# Nanobody variants against a Trichonephila DEK C-terminal domain-containing protein

Target sequence: MYKNALKEDLIRVVEELDGTVESSDTVAKLKTKIEKSSTFESDADFVKTLIKNYIDERVSRNERQATLEKQKIELAKLQLAQLEK

Starting nanobody, numbered sequentially rather than by an antibody scheme: EVQLVESGGGLVKPGGSLRLSCAASGFTLRYYAMAWFRQAPGKEREFVSAILGLRSTDYARSVKGRFTISRDNAKNSLYLQMNSLRAEDTAVYYCAAKTHFYRIGEVEEYDYWGQGTLVTVSS

This is the structural model for those sequences.
């Protein structure tokens, strides 16, 4: 259930489940907090879905941001070329 | 069959409050990204608010601080508390759901929609 998870994703999941994240928490500690949560004990499939959804949201957000940066660069190149004419 | 049914719309004076409800059936609401959209006459449907997972919320800039999205898992229902209402809040309000958490403000990403409930803010 943690394939491709970053610490950021685990923090978001812990905050959803309990809201108690400490600045000193390691990845291993965050995984323990998730697996010992009452939500995980009552509905592990929901928690697995939540982890996947936050990973996918981060990946999608990063891809969209990269695409927007590329488009911004291409627009600036086009505007510069018009001024040089 | 997934079904979303909005209620709680009506006529209210500027500065007033309303609470919208969205009853979900055919699925467990907490697995979904849930959102409110609205559409004023002659305008495109626009994002109002979303709730992801249990407590992660987002709001359109125009409603932030005035509107509060919430859900009740026991009733499988989504809510929108609307305070300090303005004439520009007049619209049909729609409840929507999708299975993923990305692009929460994009209307085309939502798979399930309610029929809408009309909110009119007028003196």
């Amino acid at each position: 259930m943690y394939k491709n998870a970053l610490k950021e994703d685990l923090i978001r999941v812990v905050e959803e489940l309990d809201g108690t994240v400490e600045s000193s928490d390691t990845v291993a500690k965050l995984k323990t907090k998730i697996e010992k949560s009452s939500t995980f004990e009552s509905d592990a499939d929901f928690v697995k879905t939540l982890i996947k959804n936050y990973i996918d949201e981060r990946v999608s957000r990063n891809e969209r941001q990269a695409t927007l940066e590329k488009q911004k660069i291409e627009l600036a190149k086009l505007q510069l070329a018009q001024l040089e004419k | 069959e997934v079904q979303l049914v909005e209620s709680g719309g009506g006529l209210v004076k500027p500065g007033g409050s309303l609470r919208l409800s969205c009853a979900a059936s055919g699925f467990t609401l907490r697995y979904y990204a849930m959102a409110w959209f609205r559409q004023a006459p002659g305008k495109e449907r626009e994002f109002v608010s979303a709730i992801l997972g249990l407590r992660s919320t987002d709001y359109a800039r125009s409603v932030k601080g005035r509107f509060t999205i919430s859900r009740d898992n026991a009733k499988n229902s989504l809510y929108l508390q609307m305070n300090s209402l303005r004439a520009e809040d007049t619209a049909v309000y729609y409840c929507a759901a999708k299975t993923h958490f990305y692009r929460i403000g994009e209307v085309e990403e939502y798979d399930y929609w309610g029929q809408g409930t009309l909110v009119t803010v007028s003196s």

All structures and effects on binding described here were computational predictions, not measurements.

## CDR1 and CDR2 around target F46

Trial 1, Y31→L + L54→Y, was expected to bind more weakly than the starting design, the first incumbent. Binder Y31 had hydrogen-bonded to target D43 and rested against F46 and T49, while binder L54 had touched target F46 and made a backbone hydrogen bond to E16. The variant could not be placed reliably, and the two swaps' effects could not be separated.

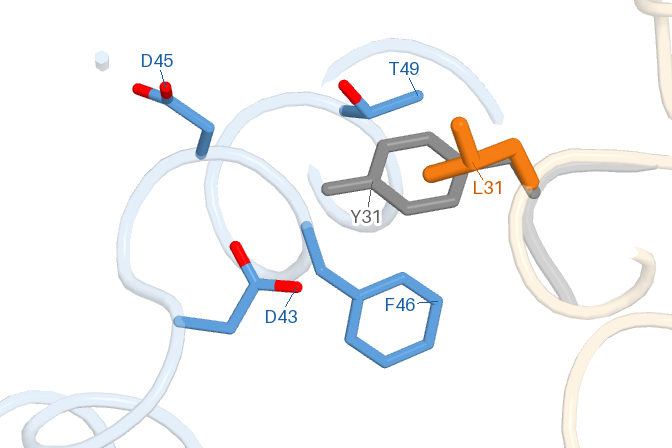
Y31→L overlaid on the incumbent's pose near target D43, F46 and T49, with the old side chain gray, the new one orange and target residues blue. Throughout, dashed lines are the polar contacts of just the one model drawn; only those that persist from model to model count as bonds in the text.

In trial 2, G53→M improved predicted engagement and gave the new incumbent. The CDR2 glycine had only grazed target E16 and L50, whereas methionine lay against F46, T49 and L50, probably filling space over a largely nonpolar patch. Elsewhere, binder L52 gained contact with target Y54, binder L54 met target L17, and binder T99 formed a backbone hydrogen bond to target N53.

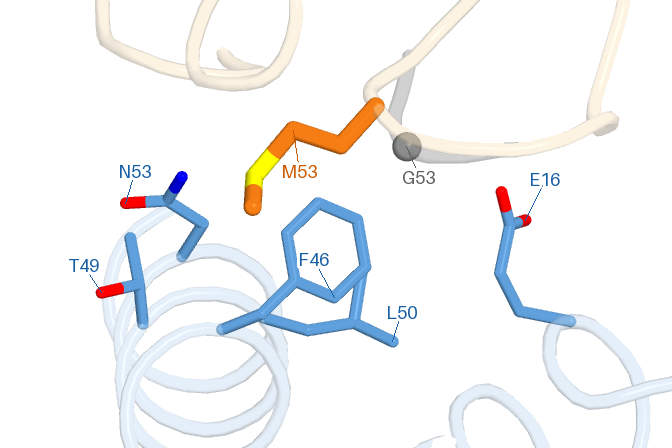
G53→M with target E16, F46, T49 and L50.

The complex in trial 3, M53→A, was modelled as less tight than the incumbent's. Alanine touched target E16 but appeared too short to reach F46, T49 and L50. The binder also lost its R30 salt bridge to target D43, its Y31 contact with target T49 and its L54 contact with target L17.

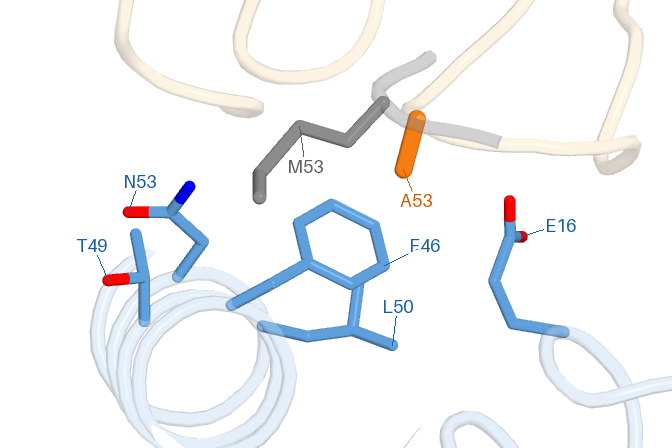
M53→A with target E16, F46, T49 and L50.

For trial 4, M53→T, the prediction was much poorer binding. Methionine's contacts with target F46, T49 and L50 gave way to an uncertain placement. Threonine is polar and branches close to the backbone, which may have suited this patch even less than a simply small residue.

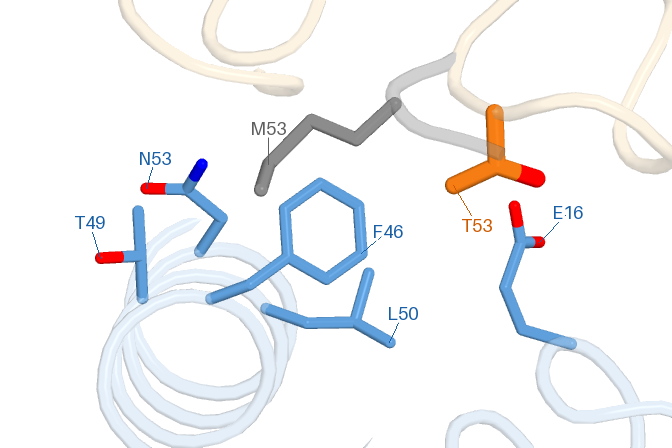
M53→T overlaid on the incumbent's pose near target F46, T49 and L50.

In trial 5, M53→A + L54→D rendered the binder far less adherent in the model. The swaps removed two nonpolar side chains from target F46, along with leucine's packing against target E16 and L17, and no dependable pose emerged. Since alanine alone had cost less, the aspartate probably added to the damage, perhaps by bringing negative charge near target E16.

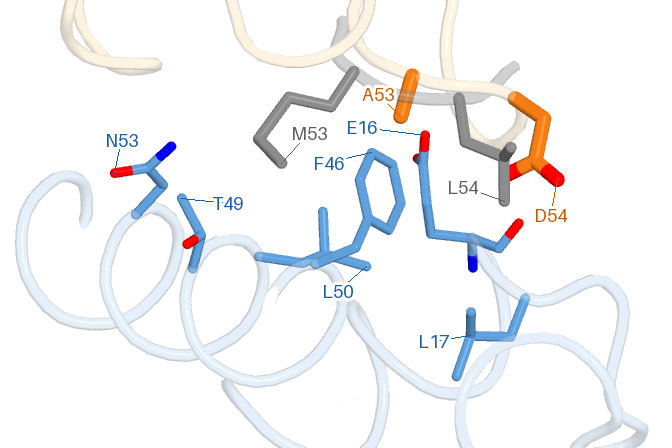
M53→A + L54→D overlaid on the incumbent's pose near target E16, L17, F46 and L50.

## CDR3 along the target helix

Trial 6, F101→M, was expected to bind much more weakly than the incumbent. The binder's phenylalanine had nestled among target L50, N53, Y54 and E57, but the methionine variant had no well-defined position. Hydrophobicity alone seemed insufficient at a site that may need a broad, rigid ring.

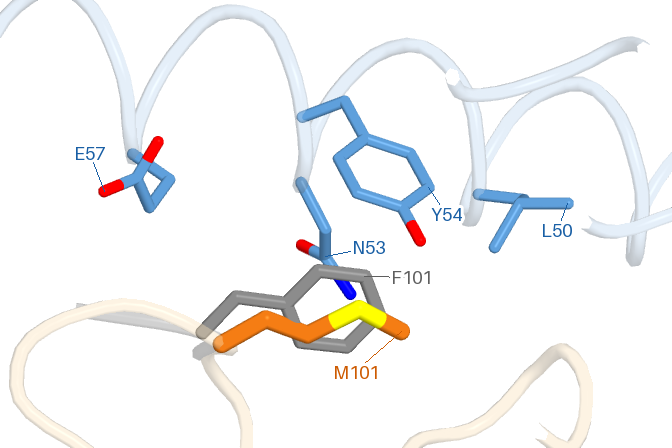
F101→M overlaid on the incumbent's pose near target L50, N53, Y54 and E57.

In trial 7, R103→G greatly improved predicted engagement and joined M53 in the incumbent. The binder's arginine had pressed against target R64, placing two positive charges close together. Glycine made no consistent target contact, so the gain probably reflected relief of repulsion, although added loop flexibility may have contributed.

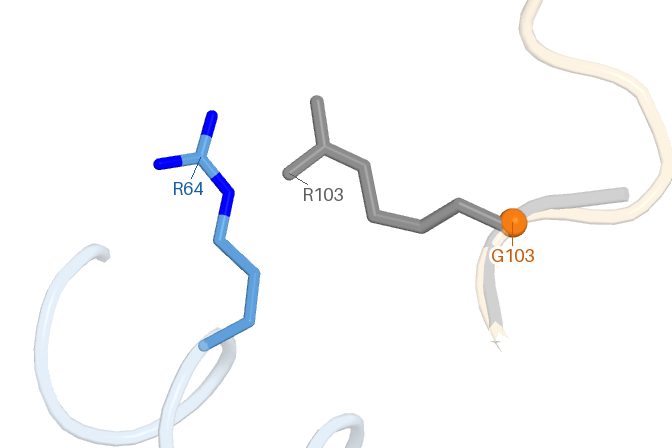
R103→G with target R64.

## The target E16 region and the helical face

The complex in trial 8, M53→K + S56→L, was modelled as far less tight than the incumbent's. Binder M53 had covered target F46, T49 and L50, and binder S56 had made a backbone hydrogen bond to target E16. Burying lysine's charge could have been costly, as could leucine's bulk, but the pose was uncertain and neither swap was tested alone.

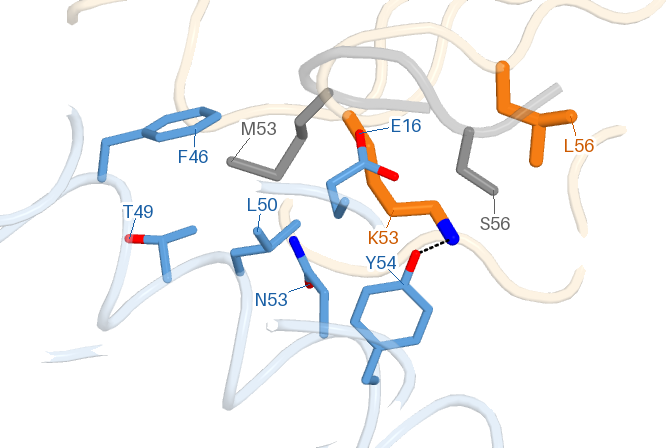
M53→K + S56→L with target E16, F46, T49 and L50.

For trial 9, L54→H, the computed result was much poorer binding. Binder L54 had leaned on target E16 and L17 and formed a backbone hydrogen bond to E16. The variant found no convincing arrangement, possibly because a flat, polar ring could not seat CDR2 as leucine had.

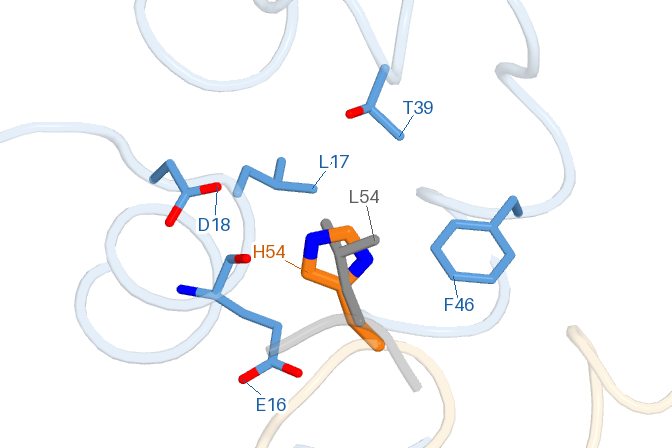
L54→H with target E16, L17, D18 and F46.

In trial 10, F101→N sharply weakened the binder's predicted hold. No reliable pose replaced the one in which the ring had met target L50, N53, Y54 and E57. A small polar residue and a flexible nonpolar one had now both fared badly, suggesting that the aromatic shape mattered.

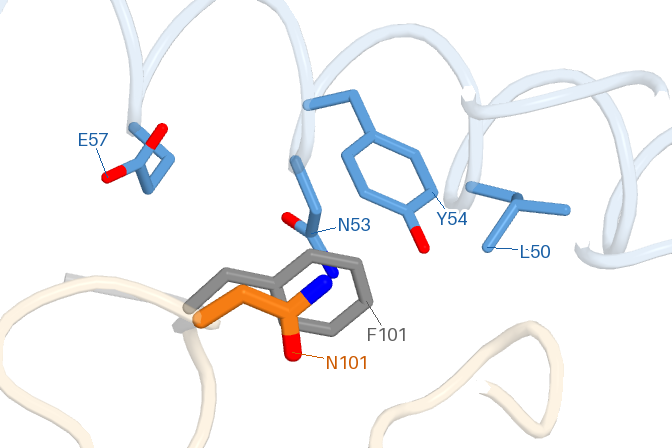
F101→N overlaid on the incumbent's pose near target L50, N53, Y54 and E57.

## The target surface from D43 to L50

Trial 11, R30→L + M53→V, was expected to bind far more weakly than the incumbent. Binder R30 had paired with target D43 and, like binder M53, touched target F46. The variant's placement was unresolved. Leucine cannot form that salt bridge, and valine is short and branched like threonine, so either swap or both could have been responsible.

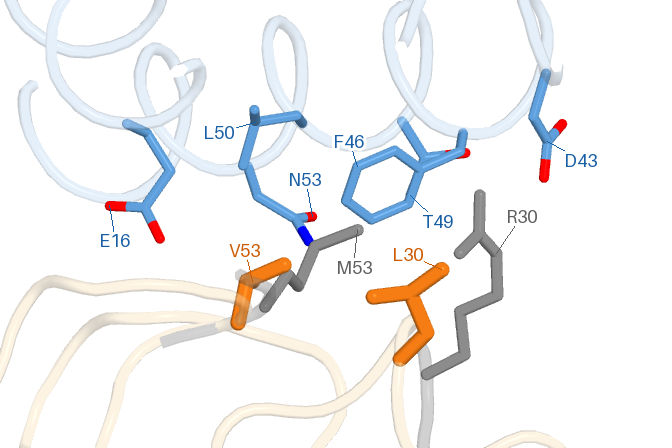
R30→L + M53→V with target D43, F46, T49 and L50.

In trial 12, Y31→S greatly reduced predicted engagement. The CDR1 tyrosine had rested on target F46, whereas serine maintained no contact with the target. The large ring probably supplied reach and packing surface that a small hydroxyl-bearing side chain could not.

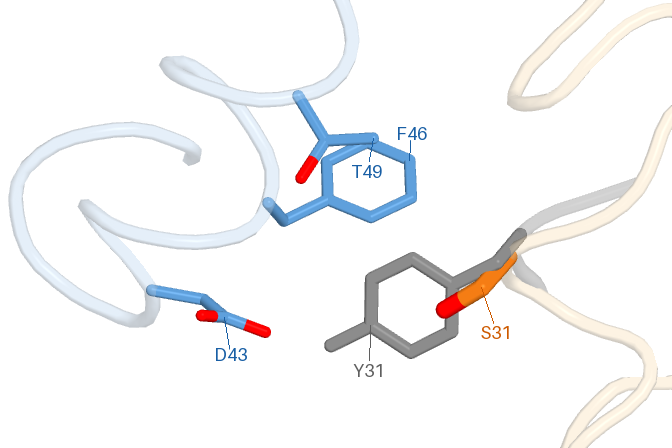
Y31→S with target D43, F46 and T49.

The complex in trial 13, R30→F + Y31→H, was modelled as much looser than the incumbent's. Both original binder residues had touched target F46, and the arginine had formed a salt bridge with target D43. Although both replacements carried rings, no trustworthy pose resulted. The lost charge or the smaller ring at position 31 may have contributed.

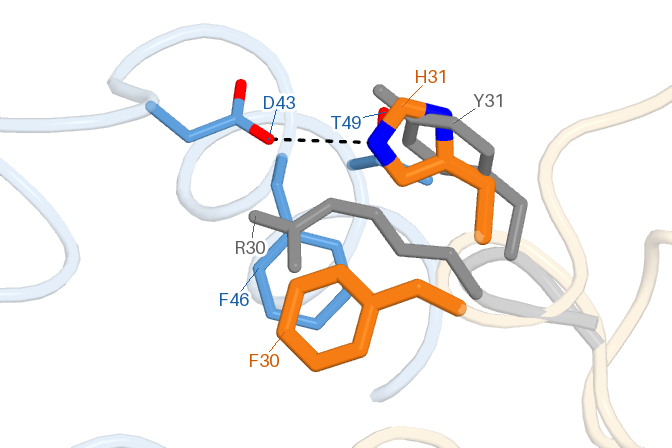
R30→F + Y31→H with target D43, F46 and T49.

For trial 14, M53→L, the forecast was much poorer binding. Leucine retained methionine's contacts with target F46 and L50 but lost T49, a difference that hardly explained so large a drop. Together with the other variants at this position, it suggested a preference for a long, unbranched, uncharged side chain.

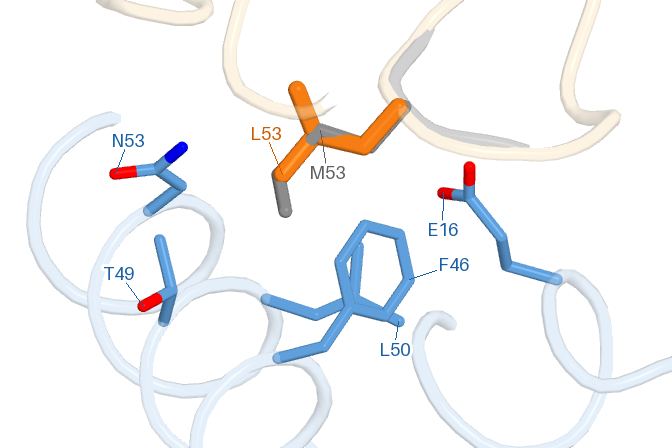
M53→L with target F46, T49 and L50.

## The charged flanks at target D18 and R64

In trial 15, R55→N left the binder with a far weaker computed grip. This CDR2 arginine had lain against target E16 and D18, hydrogen-bonding with the former and forming a salt bridge with the latter. The variant could not be positioned with confidence, plausibly because asparagine lacked the length and charge suited to this acidic stretch.

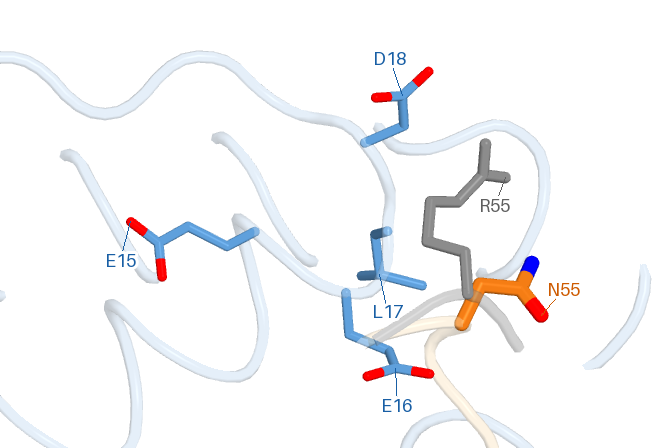
R55→N overlaid on the incumbent's pose near target E15, E16, L17 and D18.

Trial 16, T99→S + Y102→F, was expected to bind more tightly than the incumbent, and both CDR3 swaps were kept. Serine, like threonine, only brushed target N53, and phenylalanine preserved tyrosine's contacts with target S60, R61 and R64 without its hydroxyl. These unchanged contacts did not explain the gain. Binder E109 acquired a salt bridge to target R64, perhaps through a small loop adjustment, but neither swap could be credited individually.

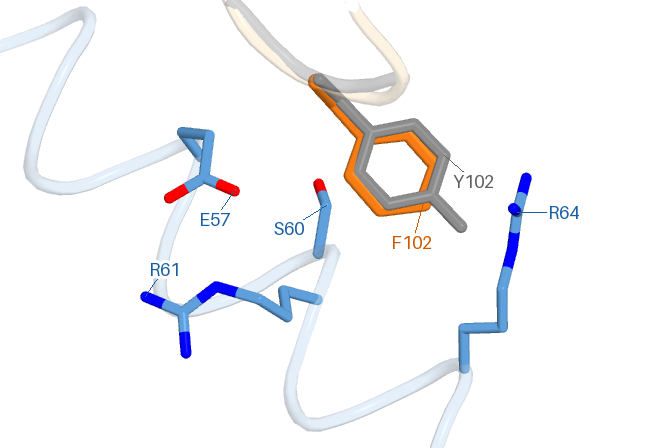
Y102→F with target E57, S60, R61 and R64.

## The whole interface

The best design overall carried G53→M + T99→S + Y102→F + R103→G. Its interface was modelled with confidence, and its predicted binding was far better than that of the starting nanobody.

Final sequence: EVQLVESGGGLVKPGGSLRLSCAASGFTLRYYAMAWFRQAPGKEREFVSAILMLRSTDYARSVKGRFTISRDNAKNSLYLQMNSLRAEDTAVYYCAAKSHFFGIGEVEEYDYWGQGTLVTVSS

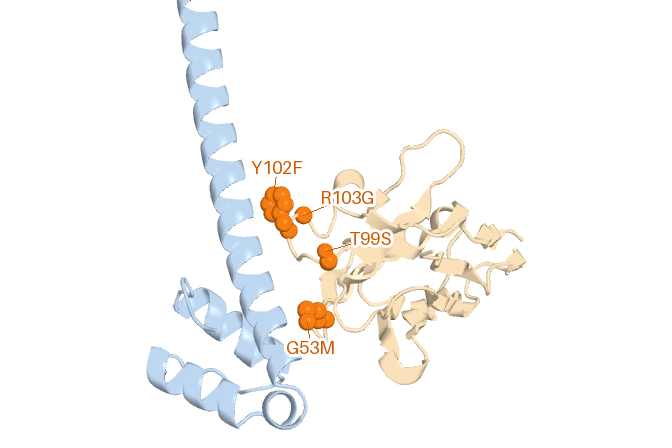
The final complex, with the target pale blue, the binder pale orange and side chains that differ from the start as orange spheres.

The predictions favored a binder that covered the target's helical face with closely fitting, largely nonpolar side chains. Binder M53 lay across target F46, T49 and L50, supported by a large ring at binder position 31 and a leucine at 54 that also reached target L17. Phenylalanine was preferred at binder position 101, against target L50, N53, Y54 and E57, while a ring at binder position 102 extended the interface to target R64.

Around this core, the models favored complementary charges: binder R30 and R55 opposite target D43 and D18, and binder E106 and E109 opposite target R64. They disfavored positive charge at binder position 103, where glycine served better. Also disfavored were short or branched residues at binder position 53, polar replacements at 54, loss of the arginine at 55, and removal of the rings at 31 or 101.